# Shaping a minibinder against an HxlR family regulator

The target is a DNA-binding HxlR family transcriptional regulator from Actinomycetes, possibly a single domain of it: MTSRSYDESCALAHGLDVVGDRWALLVIRELMFGPRRFTDIQARLSGASSSVLTDRLQQLVAAGVADRRRLPAPAASWVYDLTEWGRELRPAMLALAAWGRRSPGRNGSLTTTPAAIAMAILLHFDPARADGLDAEVDLDLDGDRFRASVHDRALEITGPRDSAAAATVRADASSMKALIGPRRPGSARGWAAVGVELEGDRALAVRLLGTLTA

The starting design is a 92-residue minibinder: SEKAIRDQAMEIRHDANFSLGMALRAMLTNPEKYKKLIDEAIDDAKALEKVKGSEKSGKKAKKNIEKIKKVGKYENDDDLKKEIDKVKEFLK

Predicted complex (target, then binder):
């Protein structure tokens, strides 16, 4: 529920009415790559109280940015997912992240989340480095799973897919920042040295990770 | 495991608060959506009442559902706004 509006016709001000409250864009980030249960969101946004996160989800669902649906049996739990309109926020969020990355006050040593790393992978991807690359690679980041797909020099990241990936990139909370860090090893052994495990077609995984700038 | 039980209880408490809040949001502007959301809030309150240590919360949620149903019968916007504010304060 939005407790206040800027009361402007300006589209930017309206955008802020919808997603400008604290935690709102970070909730959207955690939903950017597939549906999540409330406890999944809460675990990644541990600094927010459960009542604040509930309120943010109510606001986002009421505004049409997110939907709430029940998974079919046997799980039968409620999940939140972005609507088509909600997913349109991704380019704006990437632009804001690019701007924020340049902030002299940014502390890169602070904690992060798997969804934040997935978003950073999109931000660091360089199409010029992906010429001729066609890859379907799973990412397992601290137990959260994503699919990275590179085709036609474009990267897409989604939640898990039923189709088999050629490789898996695995990192835990202590090592997943290495995926976008300054060390860019050219081998699976080199990636293992920084805590990133590659499985399956490891050469393909190294090639995909090589498309990311430091 | 204790974490899994704690997570399930958190989910059910969240669900009850979410659906009640959504029903409140809808009751002024969308009667069909309001009716659906109140039915979901009833189901979520029943689930919450069955969680160990949350029996009082489930009963409280049921009482709040009855308040929201009663609020849907108000004749003017000022009375309705007052009741919405009360429910908002309770859901904090």
């Amino acid at each position: 529920m939005t407790s206040r509006s800027y009361d402007e016709s300006c589209a930017l001000a309206h955008g802020l009415d919808v997603v400008g409250d604290r935690w709102a864009l970070l909730v959207i980030r955690e939903l950017m790559f597939g549906p999540r249960r409330f406890t999944d969101i809460q675990a990644r946004l541990s600094g927010a109280s459960s009542s604040v996160l509930t309120d943010r989800l109510q606001q986002l669902v009421a505004a049409g940015v997110a939907d709430r649906r029940r998974l079919p049996a046997p799980a039968a739990s409620w999940v939140y997912d972005l609507t088509e309109w909600g997913r349109e926020l991704r380019p704006a969020m990437l632009a804001l992240a690019a701007w924020g990355r340049r902030s002299p006050g940014r502390n890169g040593s602070l904690t992060t989340t798997p969804a934040a790393i997935a978003m950073a992978i999109l931000l660091h991807f360089d199409p010029a480095r992906a010429d001729g690359l066609d890859a379907e690679v799973d990412l397992d980041l601290d137990g959260d799973r994503f699919r990275a797909s590179v085709h036609d020099r474009a990267l897409e990241i989604t939640g898990p897919r039923d189709s088999a990936a050629a490789a898996t990139v695995r990192a835990d909370a202590s090592s997943m920042k290495a995926l976008i860090g300054p060390r860019r090893p050219g081998s699976a052994r080199g990636w293992a040295a920084v805590g990133v495990e590659l499985e399956g077609d490891r050469a393909l995984a190294v090639r995909l990770l090589g498309t990311l700038t430091a | 495991s204790e974490k899994a039980i704690r997570d399930q209880a958190m989910e059910i408490r969240h669900d009850a608060n979410f659906s009640l809040g959504m029903a409140l949001r809808a009751m002024l502007t969308n009667p069909e959506k309001y009716k659906k959301l109140i039915d979901e809030a009833i189901d979520d309150a029943k689930a919450l009442e069955k969680v160990k240590g949350s029996e009082k919360s489930g009963k409280k949620a049921k009482k709040n559902i009855e308040k929201i149903k009663k609020v849907g019968k108000y004749e003017n916007d000022d009375d309705l706004k007052k009741e919405i504010d009360k429910v908002k304060e309770f859901l904090k």

The binder's first helix lies across a site formed by the target's helical residues F38, T39, Q42, T54, L57, Q58, V61 and A62, together with R68, W78 and Y80 on its strands. All structures and outcomes here are computed predictions, untested by experiment. Each round makes substitutions in the baseline, the best binder so far.

## Round 1: F18→K

Binder F18 rests against target L57, Q58, V61, R68 and Y80. Can lysine take its place?

Predicted binding is greatly reduced, and the variant has no reliable docked position. A charged, flexible chain is probably a poor replacement for a ring in this largely nonpolar hollow, especially beside an arginine.

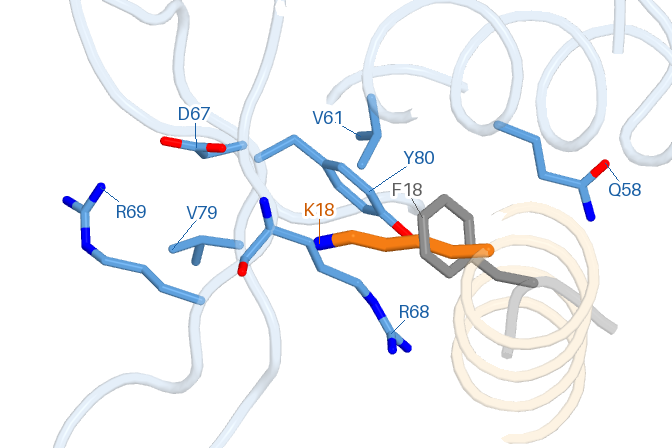
F18→K overlaid on the baseline's pose near target Q58, V61, R68 and Y80, with the old side chain gray, the new one orange and the target blue. Here and below, any dashes link polar atoms that lie close in one sampled model; the text counts only contacts that most of the models share.

## Round 2: D15→S and P31→A

Binder D15 forms a salt bridge with target R68 and leans on W78, while P31, in helix 2, has no lasting target contact. What follows from serine and alanine here?

Predicted binding is greatly improved, and this becomes the baseline. S15 hydrogen-bonds to target R68, and binder L24 reaches target M1. Binder D7 leaves target T39, and binder R25 loses its salt bridge to target D55. The smaller serine may seat the helix better, or alanine may steady helix 2; the two effects cannot be separated.

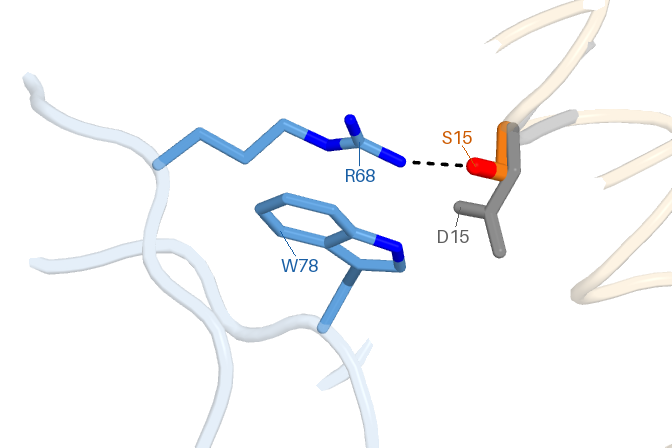
D15→S beside target R68 and W78.

## Round 3: F18→L and D77→L

Binder F18 sits in its hollow, and D77, in helix 4, has no regular partner on the target. How does leucine fare at both?

The pair sharply reduces predicted binding and is dropped. L18 keeps most of the ring's neighbours but misses target V61. Despite some new contacts elsewhere, binder N17 loses its hydrogen bond to target Q58, and binder M22 leaves target Q58 and A62. Leucine may underfill the hollow, though L77 could also contribute.

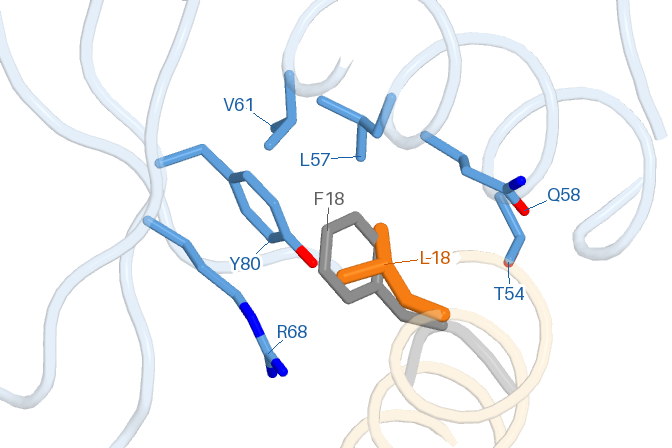
F18→L among target L57, Q58, V61, R68 and Y80.

## Round 4: H14→E

Binder H14 lies against target F38, T54 and Y80 and hydrogen-bonds to the last two. Will glutamate serve as well?

Predicted binding is much reduced, so histidine stays. E14 still meets target F38 and bonds to Y80, but loses T54, while binder E11 loses its hold on target F38. Histidine probably suits this spot because one flat ring can both pack against aromatics and bridge two hydroxyls.

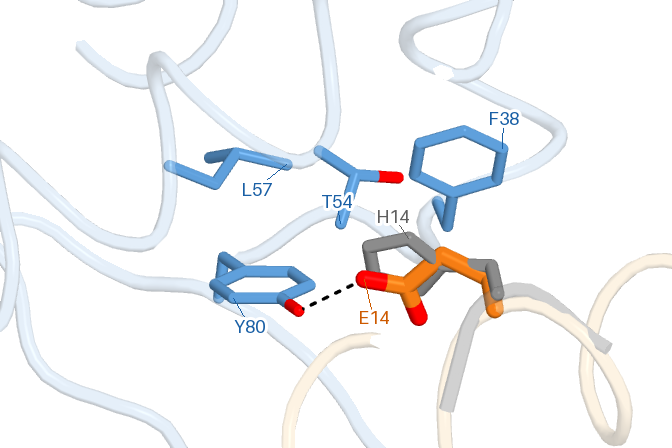
H14→E with target F38, T54 and Y80.

## Round 5: E11→F and F18→N

Binder E11 packs against target F38 and T39, hydrogen-bonding to both backbones and to the T39 side chain. F18 occupies the hollow by target L57 and V61. What if the first turns aromatic and the second polar?

The baseline stands, as predicted binding is heavily reduced. No dependable pose emerges. Phenylalanine cannot make glutamate's hydrogen bonds and asparagine offers little nonpolar surface, so either could be responsible.

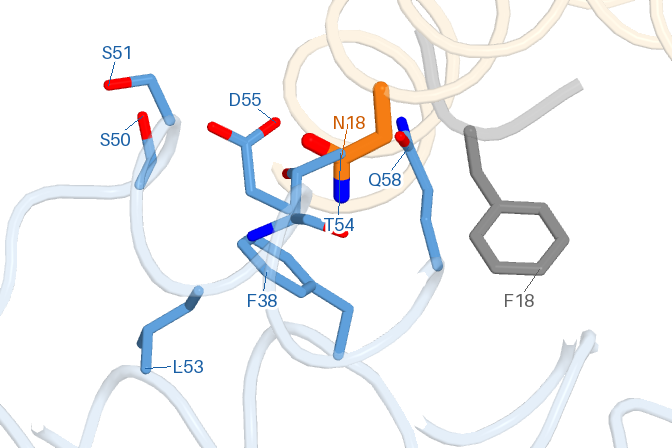
F18→N overlaid on the baseline's pose, with target F38, T54, D55 and Q58.

## Round 6: M10→I and E11→L

Binder M10 touches target F38, T39 and Q42, next to the hydrogen bonds from E11. Are two branched, nonpolar side chains a match for this patch?

Predicted binding is strongly reduced, and neither is kept. I10 falls short of target Q42. L11 packs against target R37, F38 and T39 but makes no hydrogen bonds, which may leave polar groups covered and unpartnered.

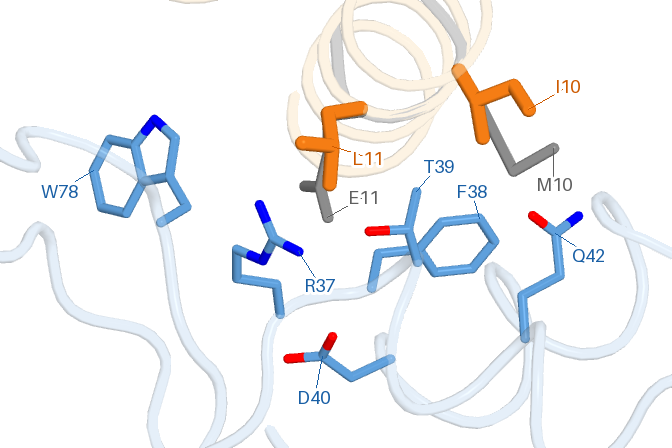
M10→I and E11→L near target R37, F38, T39 and Q42.

## Round 7: N64→Q and D77→K

Neither binder N64, in helix 3, nor D77, in helix 4, holds a contact with the target. Does changing them matter?

Predicted binding is improved, and both substitutions join the baseline. The new residues also make no lasting contact, so the interface does not explain the gain. Glutamine and lysine generally favor helices more than asparagine and aspartate do, which might steady the fold.

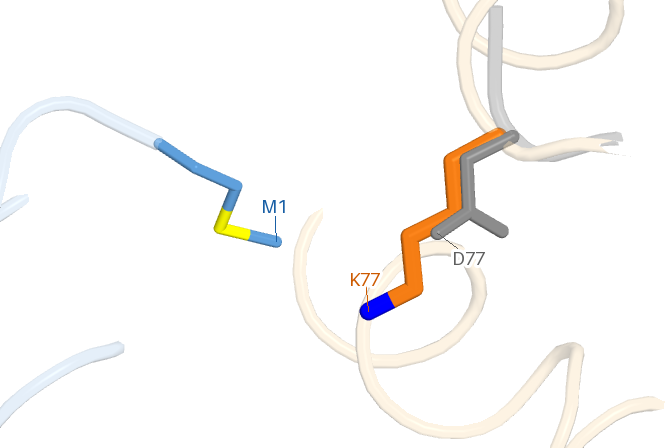
D77→K with target M1.

## Round 8: E11→K and S19→L

Binder E11 bonds to target F38 and T39, while S19 only grazes target R68. What do a reversed charge and a larger nonpolar group bring?

They bring a large reduction in predicted binding and are set aside. K11 merely rests on target T39, and L19 still just brushes R68. Lysine cannot accept hydrogen bonds as glutamate does, a likely cost, although leucine's share is unknown.

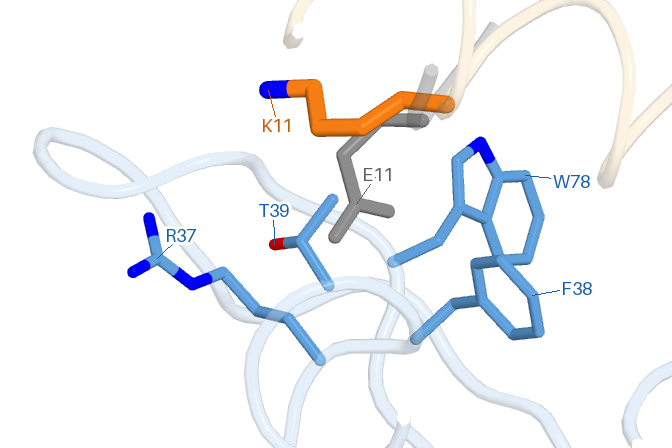
E11→K near target R37, F38 and T39.

## Round 9: E11→Q and G21→F

Binder G21 scarcely reaches target Q58, and E11 has its bonds to target F38 and T39. How do an added ring and glutamate's neutral counterpart compare?

Predicted binding is again greatly reduced, leaving the baseline in place. Q11 touches target T39 without the hydrogen bonds. F21 packs on target Q58, but binder N17 and M22 lose their contacts with that residue. The ring may crowd its neighbours, and new contacts elsewhere, including a salt bridge from binder K88 to target D55, do not compensate.

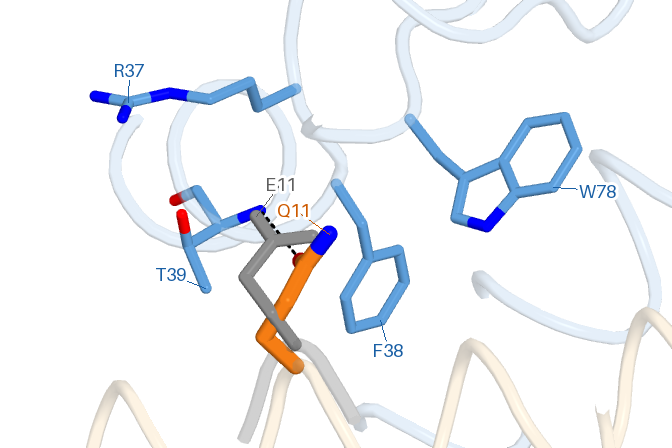
E11→Q near target F38, T39 and W78.

## Round 10: S15→E and N17→S

Binder S15 hydrogen-bonds to target R68, and N17 has a backbone hydrogen bond with target Q58. What happens when the first grows and the second shrinks?

Predicted binding is reduced, so both revert. S17 keeps the bond to target Q58, and E15 gains a salt bridge to R68, packing on W78 and a hydrogen bond to Y80. Binder E40 also pairs with target R68, but E11 stops packing on target F38. The longer glutamate may nudge the helix, though the contacts give no clear explanation.

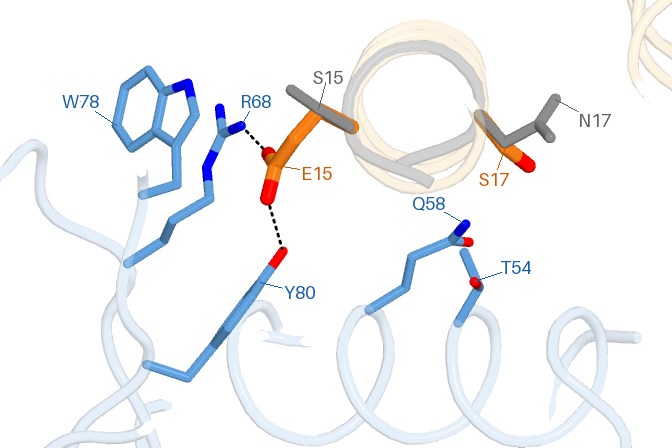
S15→E and N17→S with target Q58, R68, W78 and Y80.

## Round 11: S15→T and E40→T

Binder S15 bonds to target R68, which binder E40, in helix 2, only skims. Is threonine interchangeable with them?

The reduction in predicted binding is large, and the baseline holds. T15 barely meets target R68 and W78, with no hydrogen bond, and T40 has no stable contact. Threonine's methyl branch may misdirect its hydroxyl, and removing an acid near the arginine may also cost something.

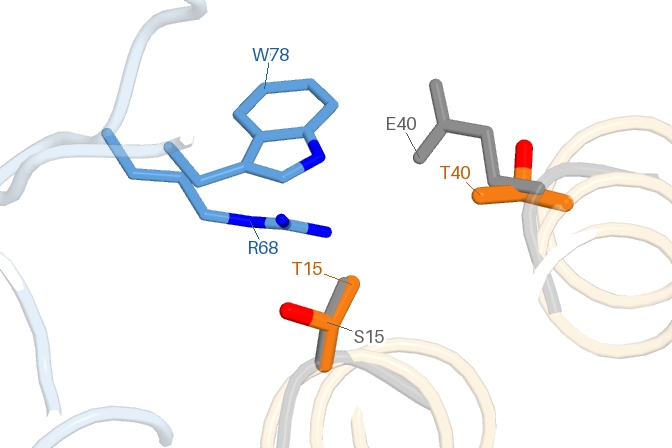
S15→T and E40→T beside target R68 and W78.

## Round 12: H14→A and R25→Q

Binder H14 bridges target T54 and Y80 beside F38, and R25 lies along target Q58 and A62. Can shorter side chains do these jobs?

Predicted binding is severely reduced, and the variant is discarded. A14 retains only target F38, and Q25 loses touch with the target. New polar contacts form around target R68 and W78, but apparently cannot offset these losses. The result agrees with round 4 without isolating histidine's part.

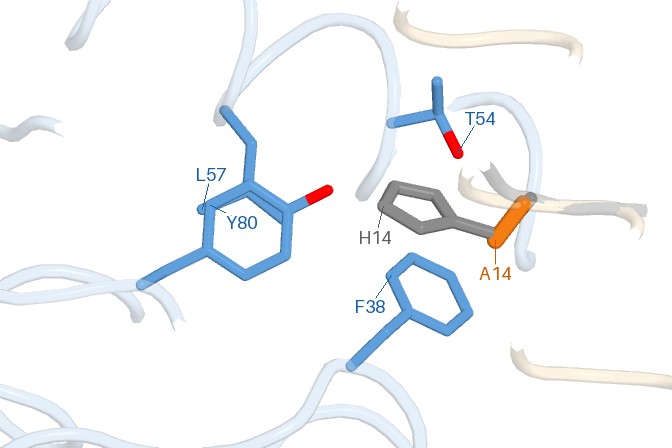
H14→A with target F38, T54 and Y80.

## Round 13: M22→D

Binder M22 covers target Q58, V61 and A62. What does aspartate do on this surface?

It reduces predicted binding by a wide margin, so methionine remains. D22 hardly touches target Q58, whose backbone-mediated hydrogen bond shifts from binder N17 to F18. A short, charged group probably cannot cover valine and alanine as a long, nonpolar one does.

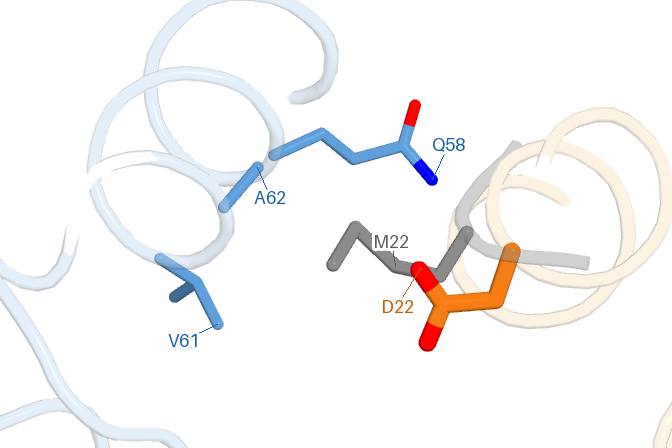
M22→D facing target Q58, V61 and A62.

## Round 14: M10→W

Binder M10 nestles against target F38, T39 and Q42. How does a bulky aromatic compare?

Predicted binding is reduced, and the substitution is not kept. W10 makes only glancing contact with target T39 and S50. Methionine's slim, flexible chain seems to reach where a rigid double ring cannot, as may also be true of isoleucine in round 6.

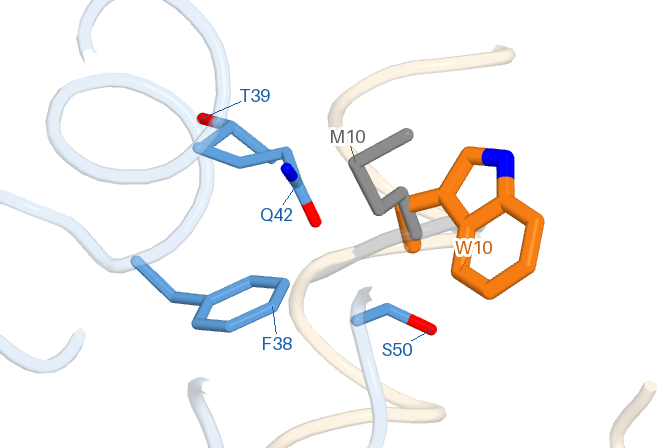
M10→W near target F38, T39, Q42 and S50.

## Round 15: L28→E

Binder L28 sits in a loop with no persistent target contact. Does a charge here make a difference?

Predicted binding is improved, giving a new baseline. E28 does not engage the target either, so contacts cannot account for the gain. Glutamate may simply suit a loop near solvent better than leucine.

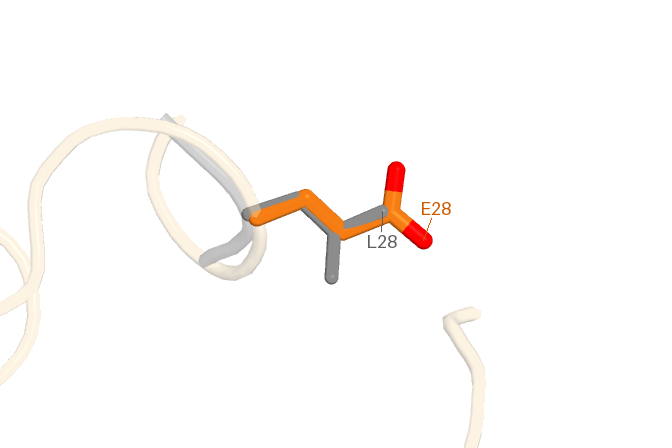
L28→E, with no target residue near enough to be drawn.

## Round 16: E11→N and R25→L

Binder E11 bonds to and packs against target F38 and T39, while R25 rests on target Q58 and A62. What comes of asparagine and leucine?

Predicted binding is reduced, and the baseline is retained. N11 preserves the hydrogen bonds but not the packing on target F38. L25 just brushes target A62, and binder M10 loses target Q42. The loss is milder than with the other position 11 variants, perhaps because those bonds survive, though each variant carries a second substitution.

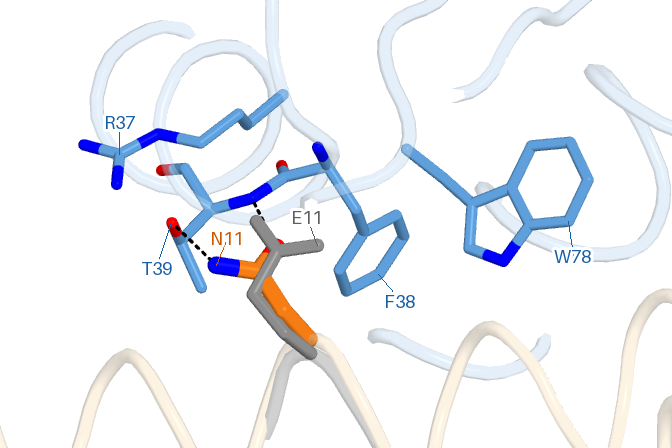
E11→N near target F38 and T39.

## What this target wants from a binder

The best design comes from round 15 and carries D15→S, L28→E, P31→A, N64→Q and D77→K: SEKAIRDQAMEIRHSANFSLGMALRAMETNAEKYKKLIDEAIDDAKALEKVKGSEKSGKKAKKQIEKIKKVGKYENKDDLKKEIDKVKEFLK

Its interface is modelled with confidence, and its predicted binding is greatly improved over the start.

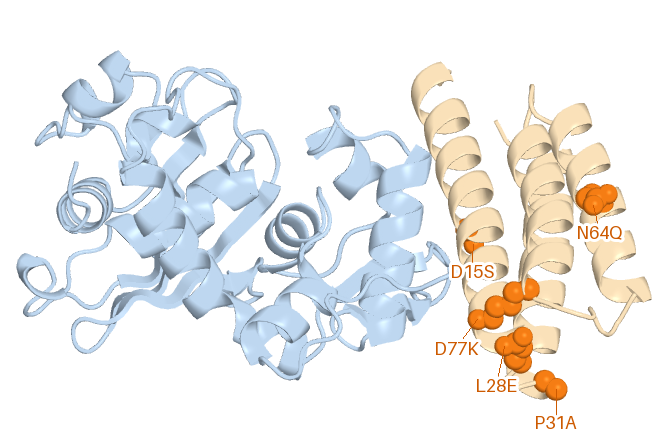
The final complex, with the target pale blue, the binder pale orange and the side chains that differ from the start as orange spheres.

The predictions favor a helix that alternates packing with well-placed hydrogen bonds. Single substitutions support a flexible methionine at binder position 10 against target F38, T39 and Q42, histidine at 14 between target T54 and Y80, phenylalanine at 18 by target L57 and V61, and methionine at 22 over target Q58 and A62.

Paired substitutions point, less firmly, to glutamate at binder position 11 for the backbone of target F38 and T39, a small serine at 15 for target R68, and a long arginine at 25. Away from the interface, the predictions favor a polar loop residue and helix-friendly side chains.

They disfavor charges at binder positions 14, 18 and 22, a bulky ring at 10, and giving up the hydrogen bonds at 11. An extra contact or salt bridge does not by itself mean better predicted binding.